The target was a ClbS/DfsB family four-helix bundle protein from Chloroflexota: MNIQRIDPQDLIRSLKESHQAMLNFVEGLTPQQRLQAGACGYWSVKDVLAHLLLWESETIKLLFQARQGVKPSTVHFKKISADEQNALWYAQFKDRPFERVWSDYRIIRDQTIRRINEYSSDELNNPTLFSWLKGKNTLVMILTSDILDHEQEHLRGLIEWQKALS

The starting design was a 76-residue minibinder: MDDKVIEELERLLREFKNGKISLSEFIQRAIEALGLEDIWAFVYFDPFVDSMDFESKSIPELVSQIIEFVRRLEED

A model of the two together, with the target as the first chain:
């Protein structure tokens, strides 16, 4: 099986474009719409942003710990399911004010990019860079799944939700 | 701030300035000593420490900057 190599600069460009698209979408909502339950299941837009933020922060932590030669202590290696982890985070963060979640969301992508830049293109695309990648995964694939595709999937759903409000 | 946390930060700074640990190792152990949640640690603290002027500041000055930064972050 051929693992697709991705140019880090193309990944970074996509990450910046995806982030800006979400920022533009949220900025186009009223304060009430940002807190309205039902945007994604029982979640509001604020809850979706917190959910995305927490996954991205775990991926930043993974990159940081891996660079130190340590197997990451992130959710990627926990025994609980993603759904269980998401429920725990929702319970923990549901009362965090929108402005705090929003402030964190606006700046987190800069830290992701900073950590990506600590790796070379060859390292980011190397499925044996660390033993826990098991020759099947790469740092680019983790970044794409946890952040880029994840954010875009939620953004598409939120756009459909907003259209239905009319 | 707990005096034990201050003493640990001072020890970590000495290890870093003496080349015994990397900046990343300092950041990791400082996050643990300060008990920072992951968002605070990796969105705010990490870039703050990366921007610090380790060369021109004394260890007490650096500890004071870290403690003040964390206190302001917690108050927000």
């Amino acid at each position: 099986m051929n693992i697709q190599r991705i140019d880090p600069q193309d990944l970074i460009r996509s990450l910046k474009e995806s982030h800006q698209a979400m920022l533009n979408f949220v900025e186009g909502l009223t304060p009430q719409q940002r807190l309205q339950a039902g945007a994604c299941g029982y979640w509001s837009v604020k809850d979706v942003l917190a959910h995305l933020l927490l996954w991205e922060s775990e991926t930043i932590k993974l990159l940081f710990q891996a660079r130190q030669g340590v197997k990451p202590s992130t959710v990627h290696f926990k025994k609980i399911s993603a759904d269980e982890q998401n429920a725990l985070w929702y319970a923990q963060f549901k009362d965090r004010p929108f402005e705090r979640v929003w402030s964190d969301y606006r700046i987190i992508r800069d830290q992701t990019i900073r950590r990506i830049n600590e790796y070379s293109s060859d390292e980011l695309n190397n499925p044996t860079l660390f033993s826990w990648l098991k020759g099947k995964n790469t740092l680019v694939m983790i970044l794409t799944s946890d952040i880029l595709d994840h954010e875009q999937e939620h953004l598409r759903g939120l756009i459909e939700w907003q259209k239905a409000l009319s | 701030m707990d005096d034990k946390v201050i003493e640990e930060l001072e020890r970590l700074l000495r290890e870093f300035k003496n080349g015994k640990i990397s900046l990343s190792e300092f950041i990791q152990r400082a996050i643990e000593a300060l008990g920072l949640e992951d968002i605070w640690a990796f969105v705010y603290f990490d870039p703050f420490v990366d921007s610090m002027d380790f060369e021109s500041k004394s260890i007490p000055e650096l500890v004071s900057q870290i403690i003040e930064f964390v206190r302001r972050l917690e108050e927000d």

The site was a largely helical face of the target, where the hydrophobic Leu53, Leu54, Phe64, Phe93 and Ile107 lay among charged residues such as Glu58, Lys61, Asp104, Arg114 and Arg115. The binder met it mainly with helix 3, while helix 2 rested against the target's Phe64. Every structure and binding outcome here was computed, with designs judged on their predicted interfaces, and none was measured. All mutations were in the binder.

## Trial 1: positions 37, 42 and 50

We begin with Glu37 to Ala, Phe42 to Leu and Asp50 to Glu, which together scored below the starting design. Loop residue 37 lost its salt bridge to the target's Arg96, and residue 50 lost its own to Arg114. Phe42, in helix 3, had lain against the target's Ile60, Lys61 and Phe64, whereas Leu only grazed the surface. The binder took a different pose, so the losses could not be assigned to individual mutations.

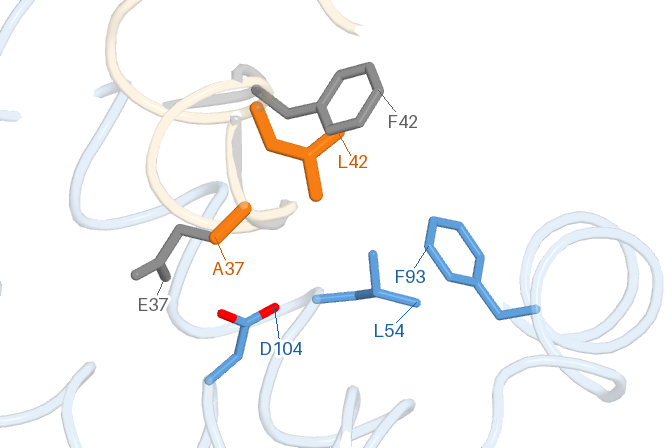
Phe42 to Leu and Glu37 to Ala near the target's Leu54, Phe93 and Asp104, with the old binder laid onto the new pose, old side chains gray, new ones orange and target residues blue. Here and below, any dashes link polar atoms that lie close in one sampled model; the text goes by what most predictions agree on, which may be fewer bonds.

## Trial 2: positions 37, 46 and 47

With Glu37 to Lys, Asp46 to Trp and Pro47 to Leu, the binder was predicted to bind far worse. No reliable pose emerged. Glu37 had paired with the target's Arg96, Asp46 with Arg114 and Arg115, and Pro47 had touched Gln111. Removing acids that faced arginines was a plausible cause.

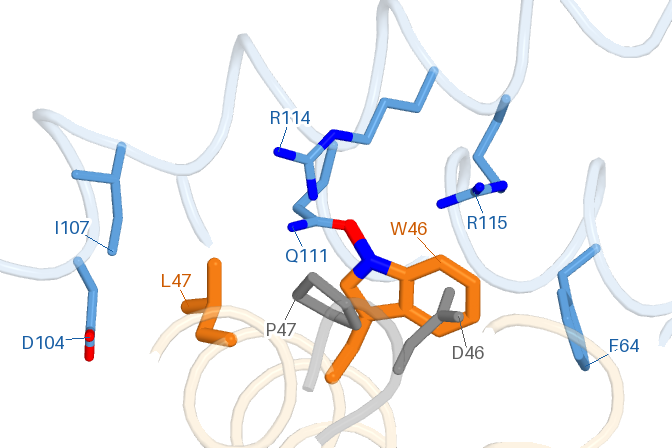
Asp46 to Trp and Pro47 to Leu, with the target's Gln111, Arg114 and Arg115.

## Trial 3: positions 37 and 44

The predicted effect of Glu37 to Arg with Tyr44 to Ile was strongly negative, and the binder again could not be placed with confidence. Tyr44, in helix 3, had hydrogen-bonded to the target's Asp104 and leaned on Ile107. Ile offered neither ring nor hydroxyl, and Arg37 reversed a charge that had complemented the target's Arg96. Either could have mattered.

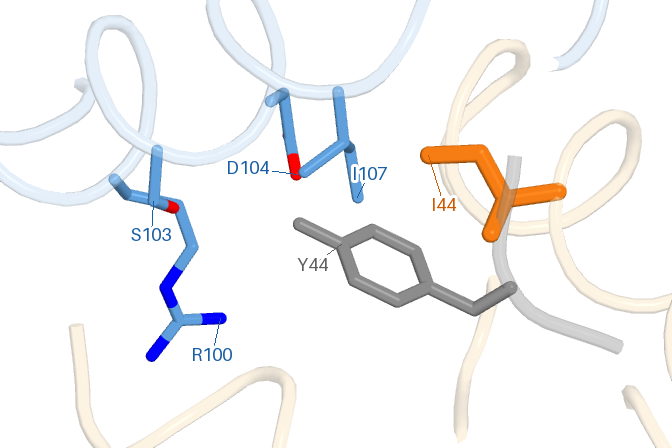
Tyr44 to Ile, with the target's Asp104 and Ile107.

## Trial 4: positions 39, 47 and 50

Ile39 to Ser, Pro47 to Ile and Asp50 to Ser, all in helix 3, scored far above the start. This became the running best. Ile39 had sat against the target's Leu53, Leu54, Phe93 and Asp104. In a shifted pose, Ser39 lay by Ser57 and Lys61 and hydrogen-bonded to Glu58, while the binder's Trp40 took over Leu54 and Phe93.

Ile47 kept the contact with the target's Gln111, and Ser50 held Arg114 by a hydrogen bond instead of a salt bridge. The binder's Glu37 gave up Arg96 for a backbone hydrogen bond to Lys61, and its Asp38 no longer sat near the like-charged Glu58. Removing proline may also have steadied the helix, but no mutation could be credited alone.

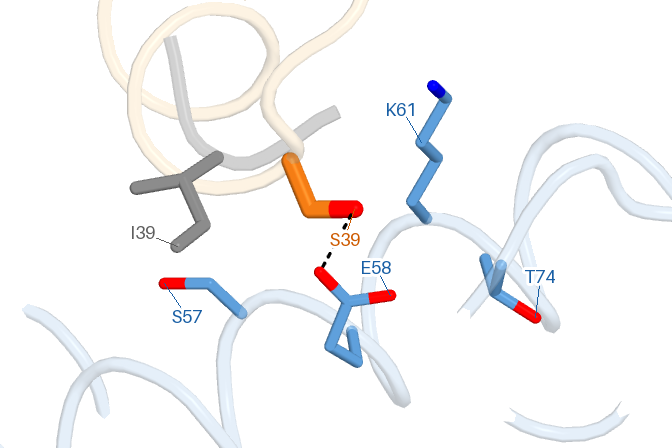
Ile39 to Ser beside the target's Ser57, Glu58 and Lys61, with the old binder laid onto the new pose.

## Trial 5: positions 40 and 51

Next came Trp40 to Tyr and Ser51 to Asn, a pair predicted to be helpful, and both were carried into the new running best. Tyr40 kept the target's Leu54 and Phe93, added Leu53, and hydrogen-bonded to Arg96 and Asp104. A ring tipped with a hydroxyl suits such a hydrophobic patch with a charged rim. Residue 51 went from no steady contact to brushing the target's Arg114, so Tyr40 seemed the likelier contributor.

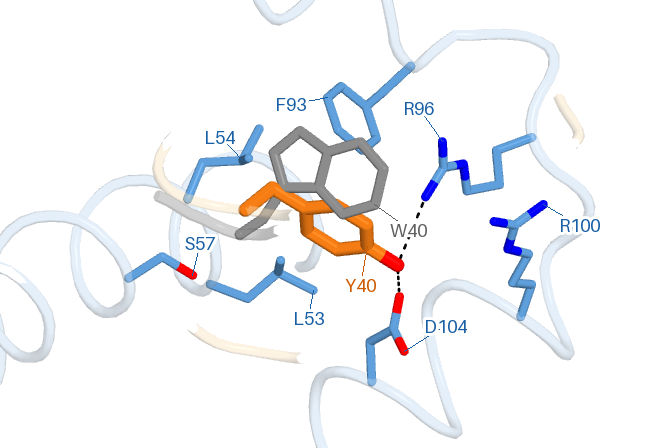
Trp40 to Tyr among the target's Leu53, Leu54, Phe93, Arg96 and Asp104.

## Trial 6: positions 7, 24 and 72

Glu7 to Lys, Ser24 to Phe and Arg72 to Glu were together predicted to be harmless but no help, and were not kept. In helix 2, Ser24 had touched only the target's Phe64, while Phe also reached Arg67, Gln68, Arg115 and Glu118. Residue 7 stayed off the interface, and residue 72 still just skimmed the target's Arg100. Wider contact had brought no evident gain.

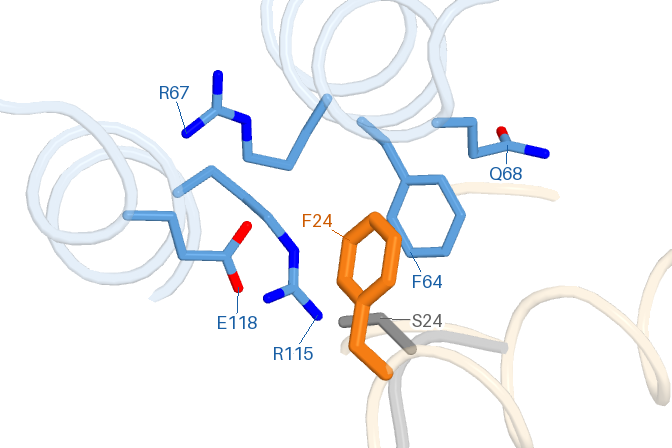
Ser24 to Phe, with the target's Phe64, Arg67, Gln68, Arg115 and Glu118.

## Trial 7: positions 24, 27 and 57

Combining Ser24 to Phe with Ile27 to Val and Lys57 to Thr gave a design expected to be a weaker binder than the running best. Phe24 again spread beyond the target's Phe64, the shorter Val27 still touched that ring, and loop residue 57 made no lasting contact in either form. Elsewhere, the binder's Ser50 lost a hydrogen bond to Arg115 and its Asp76 a salt bridge to Arg96, which may have contributed.

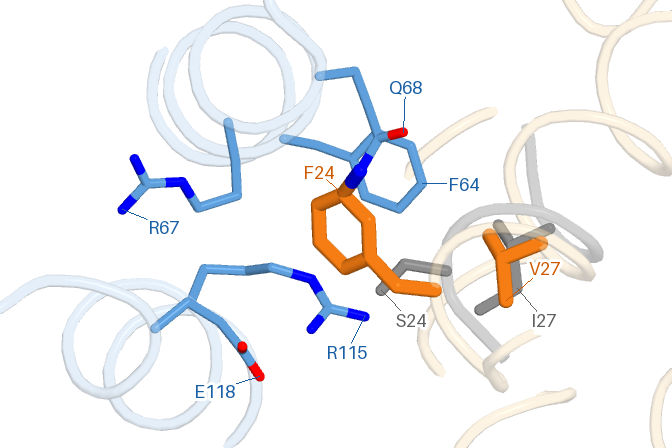
Ser24 to Phe and Ile27 to Val around the target's Phe64, Arg67 and Gln68.

## Trial 8: positions 27 and 46

For Ile27 to Phe with Asp46 to His, the predicted effect was negative. Asp46 had hydrogen-bonded to the target's Gln111 and formed a salt bridge with Arg115. His, usually uncharged, did neither and lay against Phe64. Phe27 kept its own contact with Phe64, but the binder's Ser24 and Gln28 lost theirs. The missing charge, crowding around that ring, or both could explain the drop.

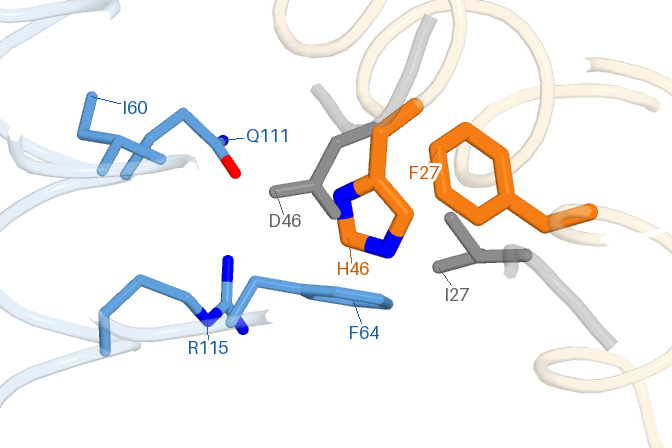
Asp46 to His and Ile27 to Phe, with the target's Phe64, Gln111 and Arg115.

## Trial 9: positions 39, 42 and 43

Ser39 to Leu, Phe42 to Tyr and Val43 to Gln were predicted to be very harmful. The complex had no dependable pose. Leu could not replace the serine's hydrogen bond to the target's Glu58, Tyr added a hydroxyl to the ring that had met Lys61 and Phe64, and Gln put a longer, polar group where Val had nestled against Ser57, Ile60 and Lys61.

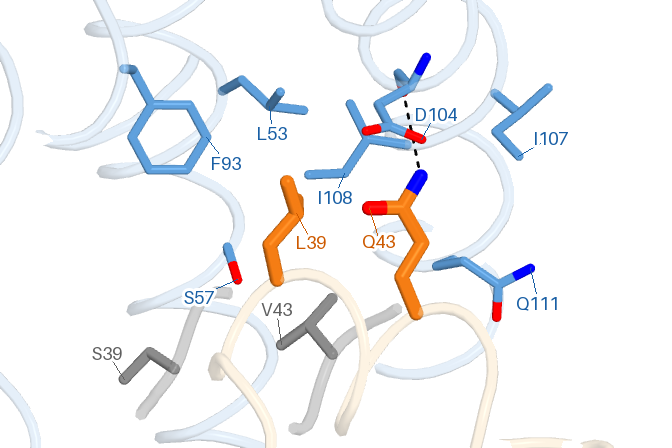
Val43 to Gln and Ser39 to Leu, with the target's Leu53, Ser57, Phe93 and Ile108.

## Trial 10: positions 24 and 27

Ser24 to Phe and Ile27 to Val, this time by themselves, scored below the running best. Both still touched the target's Phe64, Phe24 extended to Arg67, Gln68 and Glu118, and the binder's Asp76 again lost Arg96. Since Phe24 had been tolerated in trial 6, suspicion fell on Val27, perhaps for covering Phe64 less fully, although it was never tested alone.

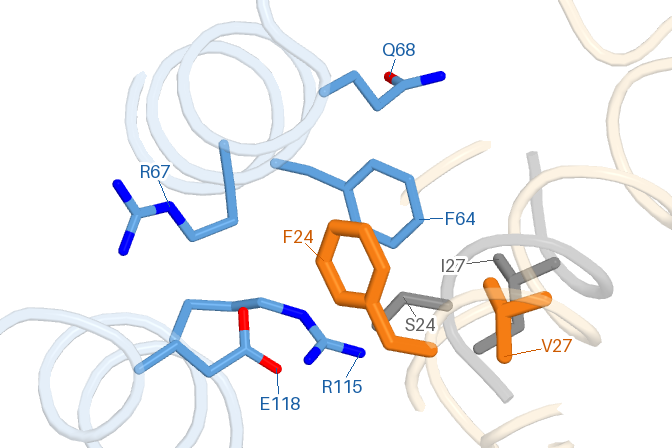
Ser24 to Phe and Ile27 to Val beside the target's Phe64, Gln68 and Glu118.

## Trial 11: positions 24 and 25

Ser24 to Pro with Glu25 to Ala scored about level with the running best, which stayed in place. Pro met the target's Phe64 as Ser had, and residue 25 remained at the fringe of Gln68. This end of helix 2 appeared fairly tolerant.

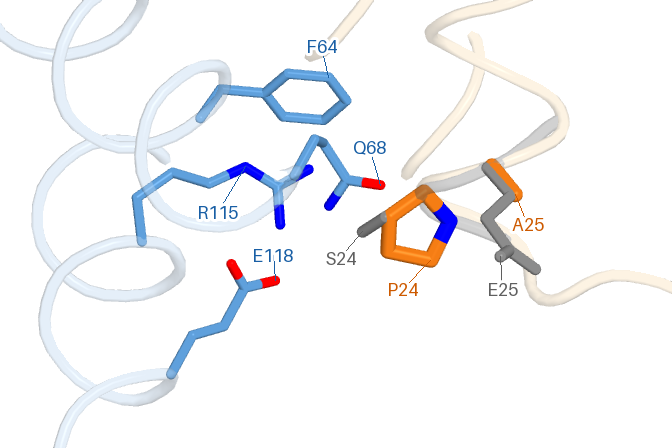
Ser24 to Pro and Glu25 to Ala near the target's Phe64 and Gln68.

## Trial 12: positions 24, 40 and 42

A design carrying Ser24 to Arg, Tyr40 to Ile and Phe42 to Tyr was expected to be a much weaker binder. Arg24 gained a hydrogen bond to the target's Gln68 and a salt bridge to Glu118, but approached the like-charged Arg115. Tyr42 kept the contacts Phe had made. Ile40 retained the target's Leu53, Leu54 and Phe93 but lost the hydrogen bonds to Arg96 and Asp104, suggesting that hydrophobic contact alone was not enough there.

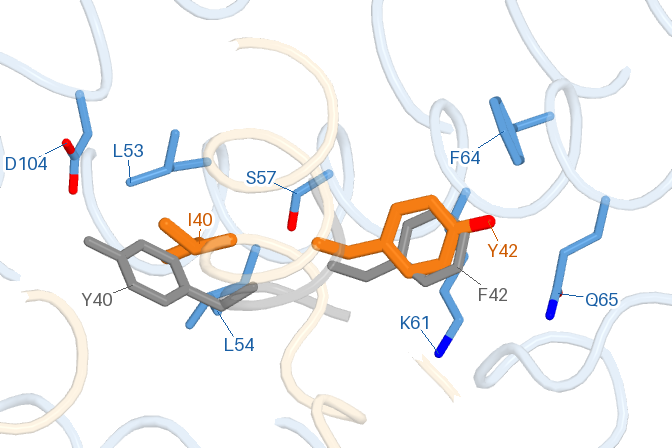
Tyr40 to Ile and Phe42 to Tyr, with the target's Leu53, Leu54, Lys61, Phe64 and Asp104.

## Trial 13: positions 38 and 39

Asp38 to Tyr and Ser39 to Gln scored far below the running best. Loop residue 38 lost its faint touch on the target's Lys61, and Gln39 left Glu58 for Trp89. The binder's Tyr40, though unchanged, lost its hydrogen bonds to Arg96 and Asp104. Larger neighbours may have unseated it.

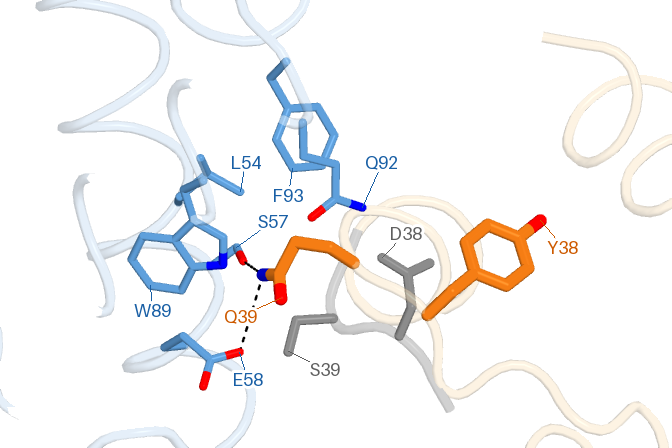
Ser39 to Gln and Asp38 to Tyr near the target's Glu58 and Trp89, with the old binder laid onto the new pose.

## Trial 14: positions 24, 39 and 42

After Ser24 to Asn, Ser39 to Arg and Phe42 to Leu, the binder was predicted to bind much worse, and its placement was uncertain. Ser24 and Phe42 had both touched the target's Phe64. Arg39 might in principle have paired with the target's Glu58, but it was far longer than Ser and Lys61 was close by. The cause remained unresolved.

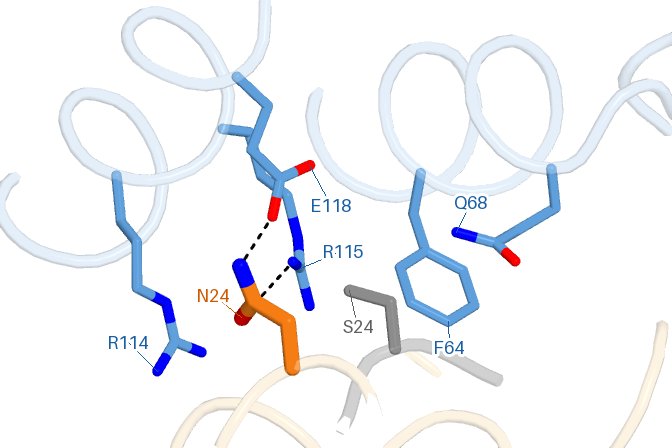
Ser24 to Asn, with the target's Phe64 and Gln68.

## Trial 15: positions 40 and 47

Tyr40 to Trp, together with Ile47 to Met, had a strongly negative predicted effect. Trp still touched the target's Leu54, Phe93 and Arg96, but lost Leu53 and the hydrogen bonds to Arg96 and Asp104. Met47 met the target's Ile107 and Gln111 just as Ile had. Alongside trials 5 and 12, this pointed to the tyrosine hydroxyl, though a cost from the more flexible Met could not be excluded.

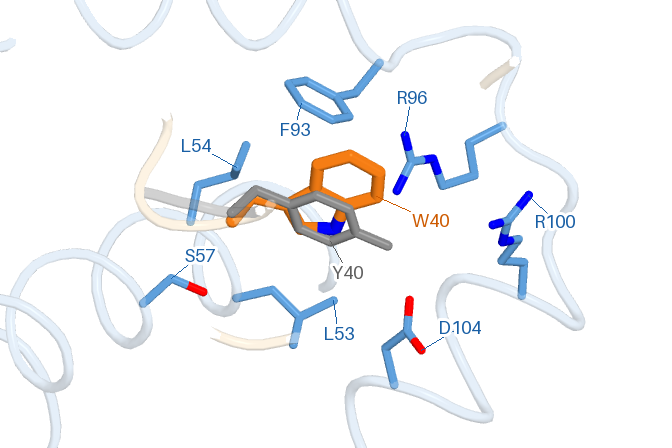
Tyr40 to Trp among the target's Leu54, Phe93, Arg96 and Asp104.

## Trial 16: positions 27 and 39

Ile27 to Trp and Ser39 to His were predicted to be highly harmful, leaving no trustworthy pose. Both introduced rings, one where Ile had met the target's Phe64 and the other where Ser had bonded to Glu58. Every larger replacement for Ser39 had accompanied a steep fall, hinting at limited room, though always alongside other mutations.

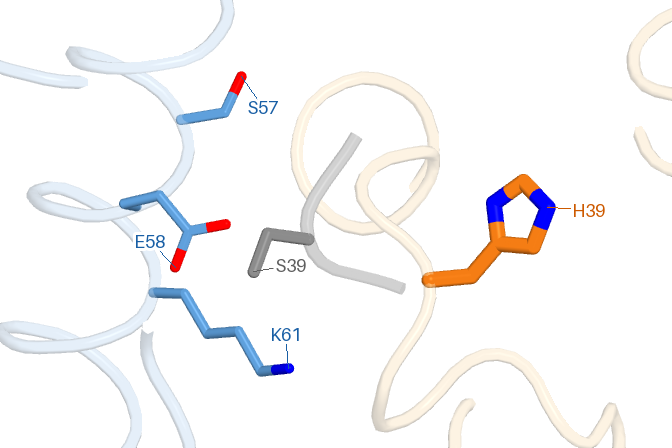
Ser39 to His by the target's Ser57, Glu58 and Lys61, with the variant laid onto the earlier design's pose.

## Trial 17: positions 37, 47 and 76

Glu37 to Arg, Ile47 to Leu and Asp76 to Asn gave a design predicted to bind worse. Arg37 kept the backbone hydrogen bond to the target's Lys61, and Leu47 kept Ile107 and Gln111. At the binder's C-terminus, Asn76 traded the salt bridge with Arg96 for hydrogen bonds involving Asp95 and Arg100. That lost charge pair may have mattered, as may the binder's Ile27 slipping off Phe64.

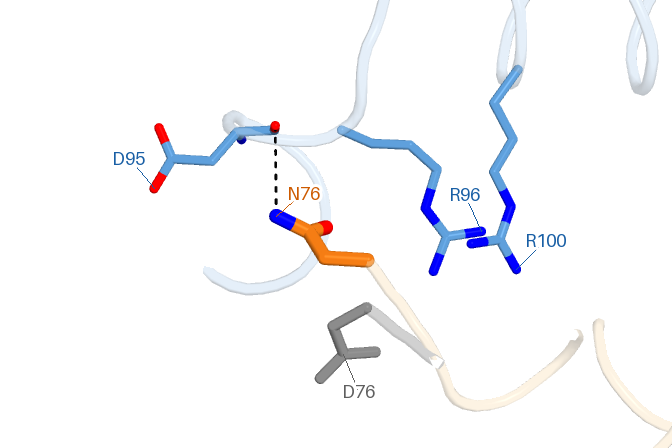
Asp76 to Asn, with the target's Asp95, Arg96 and Arg100.

## What the target wants

The best design overall came from trial 5. It carried Ser39, Tyr40, Ile47, Ser50 and Asn51, scored far above the start and had a confidently predicted interface.

Its sequence was: MDDKVIEELERLLREFKNGKISLSEFIQRAIEALGLEDSYAFVYFDIFVSNMDFESKSIPELVSQIIEFVRRLEED

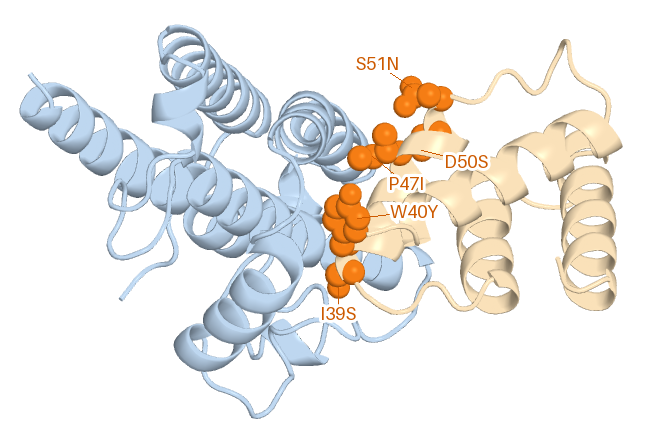
The whole final complex, with the target pale blue, the binder pale orange and side chains that differ from the start as orange spheres.

The predictions favored an interface carried by the binder's helix 3. They preferred a small hydrogen-bonding Ser39 beside the target's Glu58, and Tyr40 covering Leu53, Leu54 and Phe93 while bonding to Arg96 and Asp104. The binder's hydrophobic Phe42 and Val43 met the stretch from Ser57 to Phe64, and its Tyr44 and Ile47 covered Ile107. Along the polar edge, the predictions favored an acidic Asp46 and a small, polar Ser50 facing the target's Gln111, Arg114 and Arg115.

Outside that helix, they favored keeping the binder's Ile27 against Phe64 and its acidic Asp76 near Arg96, while extra contacts from position 24 brought no evident benefit. Because mutations always came in groups, each preference remained an inference. The changes to avoid, on these predictions, were enlarging residue 39, replacing Tyr40, resizing Ile27 and removing the acids that paired with the target's arginines in the final pose.